# Design review of a minibinder against a DUF600 family protein

The target is a DUF600 family protein from Enterobacterales.

Target sequence: MRDDQEIYNDIGKVLFSIAPEDASKVIVSASLEPENDSGEFTYDYADKNGEEKWINDPRDASPQLLDLLVELRTYLLDAFKSEKPPFWHSCVVTLDVEKVKLNINFKYED

Starting binder sequence: MRERLIFRLEREDGTTWYIVVDEDGEARIEEVTVDIKLDPEFVALLERRLARRLARDAARARRR

Structure prediction before any mutation:
């Protein structure tokens, strides 16, 4: 199993690959099924003026992100030393192109 | 009305946990935020794109 840092960076590269040229941020909201076989993804960006828009052509991002996020969830569940490890169902991934930052926010409640 | 106590913990590995303690005193993780250290190669790609955009914007401003 790969180090989670490698998985995170691969996720960021997917967001970068679909980023419109004028994007200041790329935001992906993901909701994954518990069976690891499907998910729902939305793709948004903020332009250089901060206006939020939809990404019209996310190309192959959804299948790539599904594989990567499933890998990440599996890593985190294996790493958590508890009888009942927390299980996240959704997250928001933000690539800030201008500040050169990547952030993931995991939600554990529906 | 639900009353919940929320504790924000910043960890050394770069994660932030929001821990919720309910009325029964049970603690659970509600939200985790991770700030990721980017590989130097990826940082260079981002910086190159930003530099190209700034150069284009400067060129457009001169034409006005």
């Amino acid at each position: 199993m790969r180090d989670d840092q490698e998985i995170y960076n691969d996720i960021g590269k997917v967001l970068f690959s679909i980023a419109p040229e004028d994007a200041s941020k790329v935001i992906v909201s993901a909701s994954l099924e518990p069976e690891n076989d499907s998910g729902e993804f939305t793709y948004d960006y903020a332009d250089k003026n901060g206006e939020e828009k939809w990404i019209n052509d996310p190309r192959d991002a959804s299948p790539q992100l599904l594989d990567l996020l499933v890998e990440l969830r599996t890593y985190l569940l294996d790493a958590f030393k508890s009888e009942k490890p927390p299980f996240w169902h959704s997250c928001v991934v933000t690539l800030d192109v201008e500040k050169v930052k990547l952030n993931i926010n995991f939600k554990y409640e529906d | 009305m639900r009353e919940r106590l929320i504790f924000r913990l910043e960890r050394e590995d770069g994660t932030t946990w929001y821990i919720v303690v309910d009325e029964d005193g049970e603690a659970r993780i509600e939200e985790v935020t991770v700030d990721i250290k980017l590989d130097p190669e990826f940082v260079a790609l981002l910086e190159r794109r930003l530099a190209r955009r700034l150069a284009r914007d400067a060129a457009r401003a001169r034409r006005r």

All structures and binding outcomes here are computed predictions, and none has been measured experimentally.

## The helix and the third strand

Round 1 makes R53F in the binder's helix, and the mutation is predicted to be tolerated, without benefit. Arginine hydrogen-bonds to the backbone of target D22 and A23 and forms a salt bridge with E98, whereas phenylalanine keeps only the packing against D22. Those polar contacts appear dispensable, and the starting design remains the parent sequence.

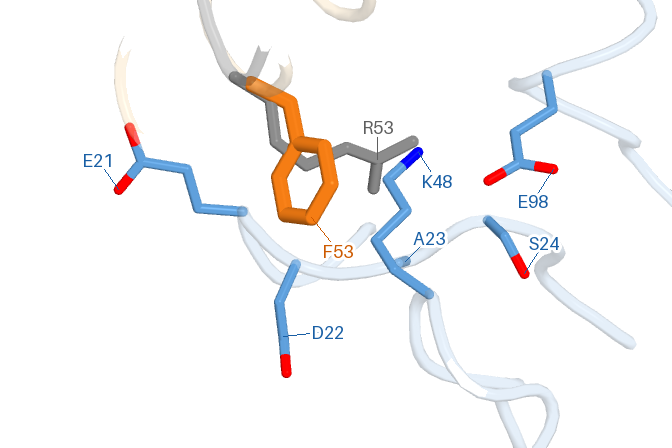
R53F near target D22, A23 and E98, with the old side chain gray, the new one orange and target residues blue. Only one of the repeated predictions is pictured each time, with dashes for its possible hydrogen bonds; the text goes by what most predictions agree on, which may be fewer bonds.

Round 2 pairs R4Y with L46F and underperforms in silico. In the parent, loop residue R4 has no stable target contact, while helix residue L46 sits among target F16, L95, V97 and V100. The variant cannot be placed reliably on the target. A ring may crowd that hydrophobic patch, though the mutations are not tested separately.

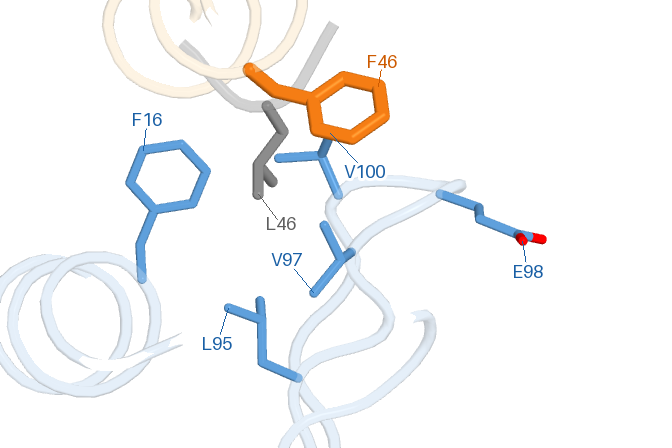
L46F among target F16, L95, V97 and V100.

F42M, in round 3, leaves predicted binding about the same. Both side chains reach from the helix to target G12, K13, F16 and L95, and binder E41 gains a salt bridge with K13. The site seems to accept a hydrophobic group without a ring. The parent sequence stays.

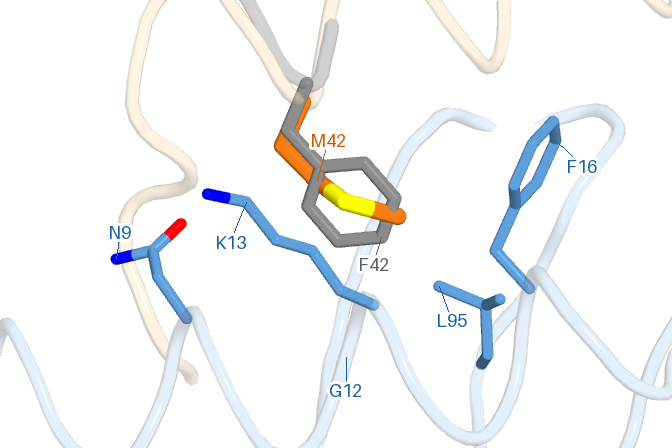
F42M beside target G12, K13, F16 and L95.

Round 4 combines E30P, E31D, E47A and R53H, which together are predicted to impair binding. In the parent's third strand, E30 pairs with the backbone of target Y108, and E31 engages target N105 and K107. In the helix, E47 only grazes target V100, and R53 already looks replaceable. The variant has no dependable placement. Proline lacks an amide hydrogen and could disturb strand pairing, but its effect is not isolated.

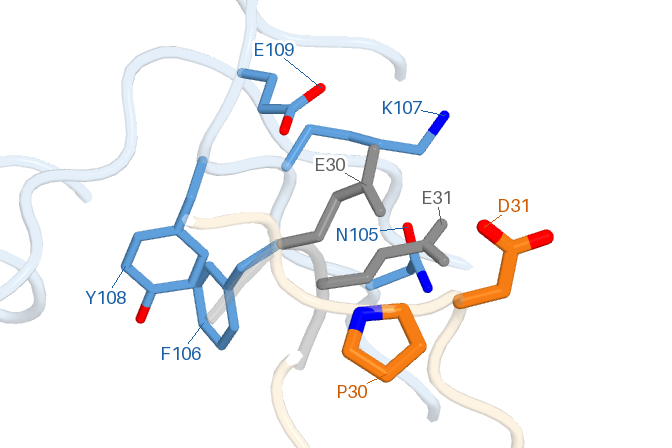
E30P and E31D, laid onto the parent's pose, near target N105, K107 and Y108.

With R56D and D57K, round 5 has no appreciable effect on the modelled interface and is not carried forward. Late in the helix, binder position 56 makes no lasting contact in either form, and K57 gives up the aspartate's salt bridge with target K48. That charge pair seems to contribute little here.

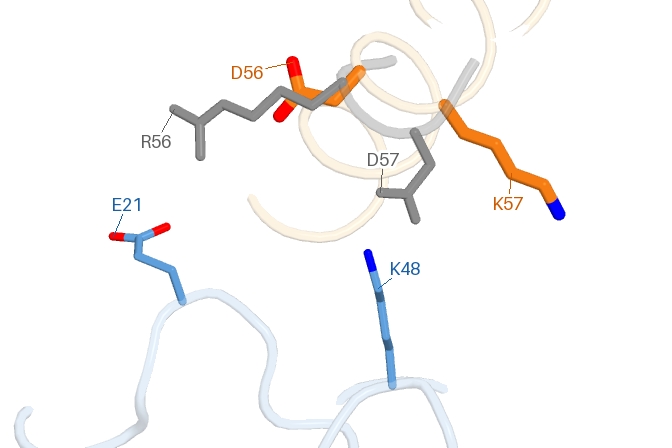
R56D and D57K with target E21 and K48.

## The strand edge and its connecting loop

Round 6 makes I36L, and the modelled interface improves greatly. In the loop after the third strand, isoleucine lies against target Y8, L102, N103 and I104 and pairs with the L102 backbone. Leucine instead meets target Y8, N9, V100 and L102 and pairs with V100. The binder shifts, moving its pairing two residues along the target's strand. Binder E30 releases target Y108, while binder R11 gains a salt bridge with target D4 and binder T15 reaches target Y8. Leucine branches farther from the backbone, which may permit this register. The variant becomes the parent sequence.

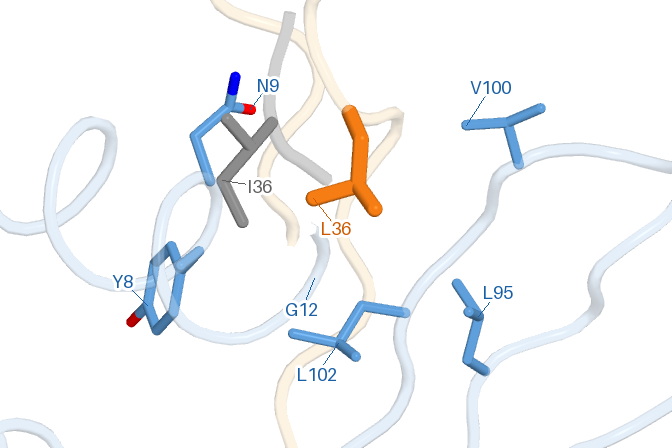
I36L, with the binders superposed, near target Y8, N9, V100 and L102.

Round 7, with R28N, V34M, D35A and L36I, is expected to reduce affinity sharply. In the parent's third strand, R28 rests on target Y108, V34 touches target Y8 and pairs with L102, and D35 forms a salt bridge with target K101. No convincing complex emerges for the variant. Undoing the previous round is a likely cause, although the other mutations may contribute.

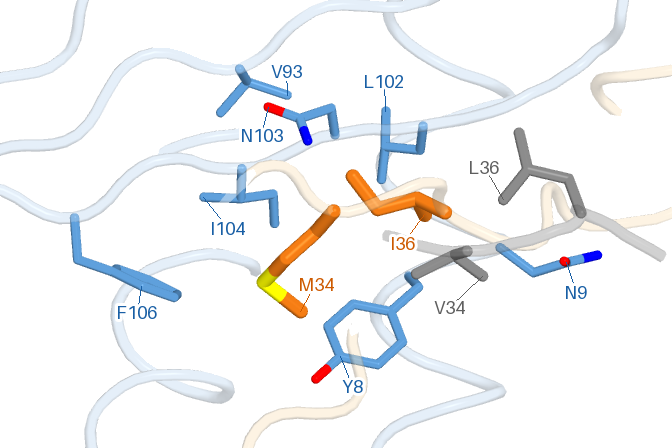
L36I and V34M, laid onto the parent's pose, near target Y8, N9 and L102.

R11K and A27W are predicted to be neutral in round 8, so the parent is retained. Lysine preserves the first strand's salt bridge with target D4, suggesting that either positive side chain serves. In the third strand, tryptophan contacts target F80 as alanine does, with no evident return on its bulk.

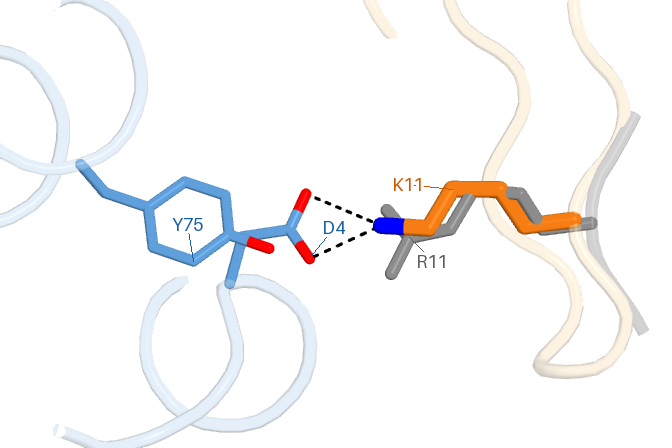
R11K beside target D4 and Y75.

Round 9 introduces E31P, D35P, L45A and R49Y, and the modelled interface deteriorates severely. In the binder's strand, P31 loses the hydrogen bond to target N103, P35 loses the salt bridge with target K101, and E30 no longer pairs with target F106. In its helix, A45 loses target F16, while Y49 packs against target F16, A19, E21 and V97 but retains little of arginine's hydrogen bonding. Disturbed strand pairing and thinner packing at position 45 are both plausible causes.

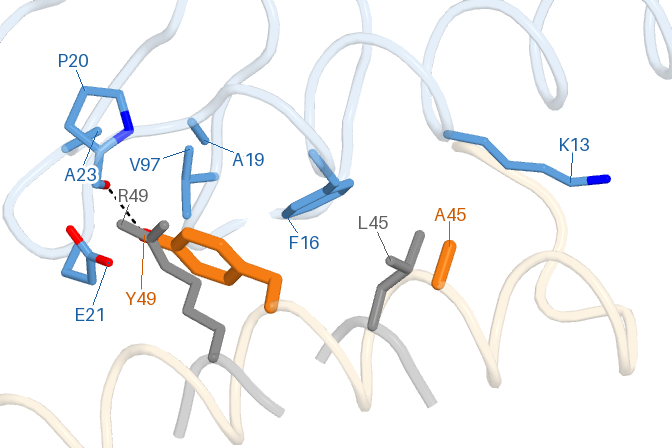
R49Y and L45A near target K13, F16, E21 and V97.

In round 10, R28A, E31K, L36A and R49Y are predicted to be highly damaging. The mutations replace binder side chains that contact target Y108, N103, V100 and F16, respectively, and the variant's position is too uncertain to assign new contacts. Losing leucine's bulk at position 36 is a reasonable suspect, but it cannot be singled out.

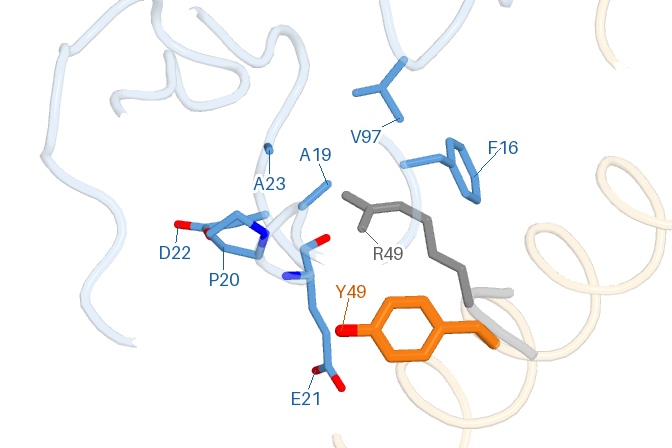
R49Y, laid onto the parent's pose, near target F16, A19 and E21.

## The loops and the sheet face

Round 11 brings the loop mutations D13N and K37R, and the pair outperforms the parent in silico. Binder N13 removes a negative charge near target D4 and hydrogen-bonds to Q5, while binder R11 gains a salt bridge with target D3. Binder R37 trades lysine's contacts with target Q5 and N9 for V100, close to the positive K101. Relief of repulsion at the acidic patch may explain the gain, though neither mutation is tested alone. Both enter the parent sequence.

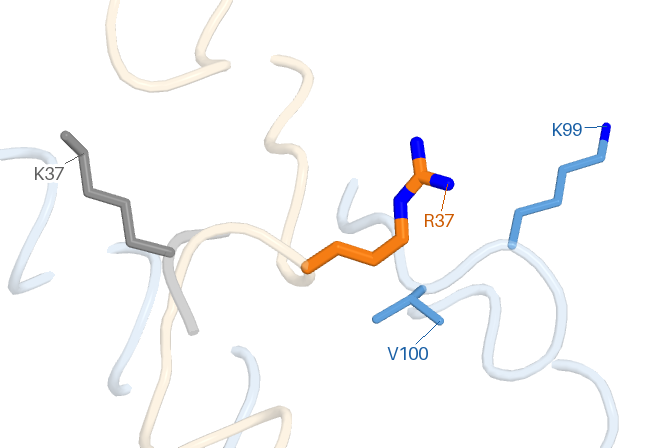
K37R, with the binders superposed, beside target K99 and V100.

W17N and I19P, in round 12, are predicted to impair binding greatly. On the binder's second strand, W17 hydrogen-bonds to target D4 and Y8 and covers Y75, L76 and F80, while I19 also touches F80. Asparagine merely brushes Y8, proline makes no stable contact, and binder I29 loses target L76. The mutations probably strip this hydrophobic patch of its cover, and proline may also distort the sheet.

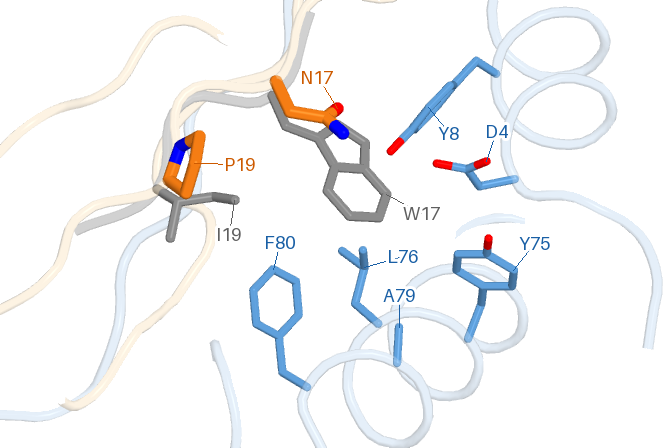
W17N and I19P facing target Y8, Y75, L76 and F80.

Round 13 makes V32I, which performs about like the parent in silico and is not adopted. Either third-strand residue lies against target Y8 and F106 and pairs with the I104 backbone. Some contacts elsewhere drop out, including that of binder R11 with target D3. Both β-branched side chains appear to fit.

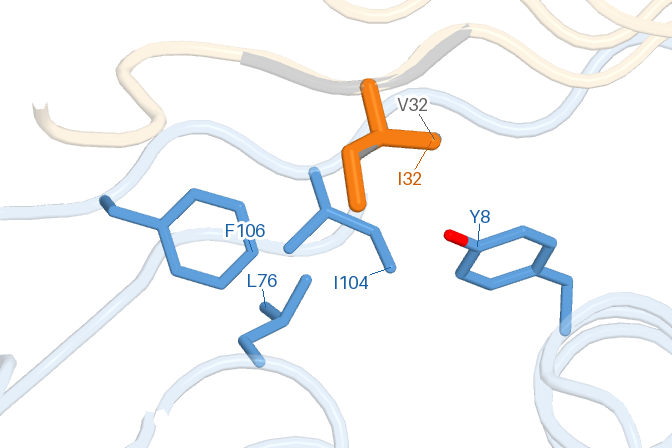
V32I near target Y8, I104 and F106.

## Contacts around the target's first helix

Round 14 combines D35P, L38Y, F42L and R49F and is expected to enhance affinity. At the end of the binder's strand, P35 packs against target K101, and loop residue Y38 reaches target V100 where leucine has no stable contact. In the helix, L42 keeps target K13 and F16 but gives up G12, L95 and V100. Binder F49 exchanges arginine's hydrogen bonds to the target backbone for packing with A19, E21 and V97. Added nonpolar contact may be responsible, though no single mutation can take the credit. All four join the parent sequence, so the proline also tried in round 9 is acceptable in this setting.

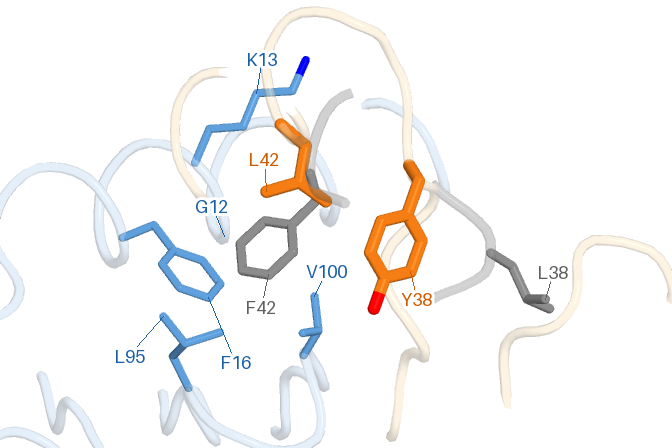
F42L and L38Y near target K13, F16, L95 and V100.

V34A, alone in round 15, underperforms by a wide margin in silico. The parent's valine touches target Y8 while its backbone pairs with L102, and the alanine variant finds no reliable placement. Valine's bulk and preference for strands probably help secure this pairing.

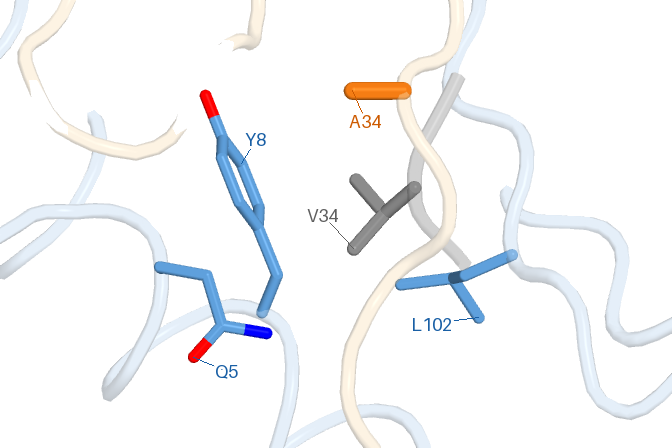
V34A, laid onto the parent's pose, near target Q5, Y8 and L102.

Round 16 tests T15S, which is predicted to be tolerated. This second-strand position keeps target Y8 but loses Q5, while binder V34 gains packing with target L102. Threonine's methyl group seems to matter little, and the parent sequence is unchanged.

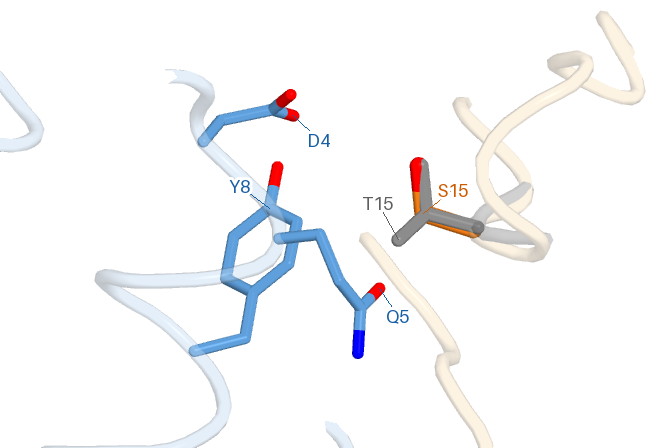
T15S beside target D4, Q5 and Y8.

Round 17 makes W17E, E31L, E41W and R56K, and the modelled interface deteriorates sharply. Binder E17 loses tryptophan's contacts and places a negative charge near target D4. Binder L31 loses the hydrogen bond to target N103, while W41 and K56 in the helix forfeit salt bridges with target K13 and D22, respectively. As in round 12, removing W17 is a likely contributor, although neither round isolates it.

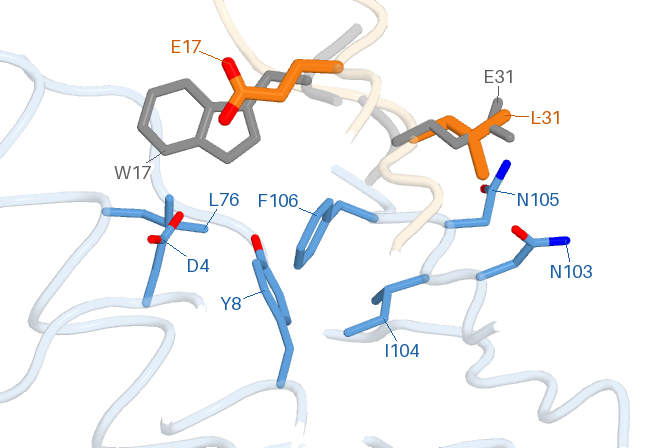
W17E and E31L near target D4, Y8, N103 and N105.

## What the target asks of a binder

The best design comes from round 14 and far outperforms the start in silico. It carries D13N, D35P, I36L, K37R, L38Y, F42L and R49F.

Final binder sequence: MRERLIFRLERENGTTWYIVVDEDGEARIEEVTVPLRYDPELVALLERFLARRLARDAARARRR

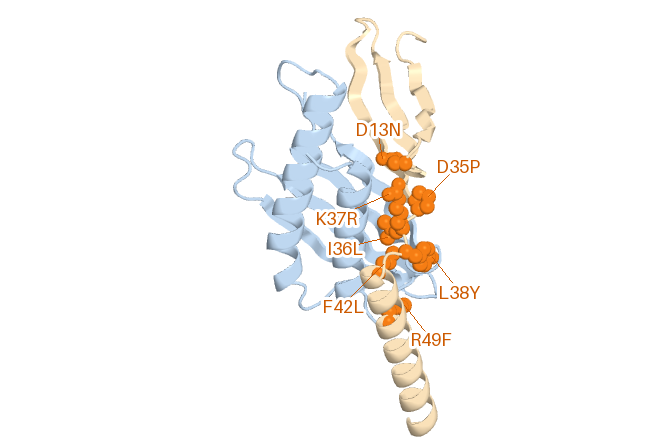
The final complex, with the target pale blue, the binder pale orange and side chains that differ from the start as orange spheres.

The predictions favor a binder that extends the target's sheet, with the backbones of binder E30, V32, V34 and L36 pairing with target F106, I104, L102 and V100. Single mutations support leucine over isoleucine at 36 and valine over alanine at 34, while 32 accepts valine or isoleucine.

The other preferences rest mostly on combined mutations. On the binder's sheet, the predictions favor aromatic W17 and hydrophobic I19 over the patch around target F80, with a positive residue at 11 and a neutral polar one at 13 facing target D3 and D4. Along the binder's loop and helix, they favor hydrophobic side chains at 38, 42, 45, 46 and 49 across the surface around target F16, V97 and V100, with no need for a ring at 42.

The changes to avoid, given the variants that underperform in silico, are prolines at binder positions 19, 30 and 31, alanine at 34 or 36, and acidic side chains beside target D4. Replacing binder W17 or E31, or enlarging L46, also calls for caution.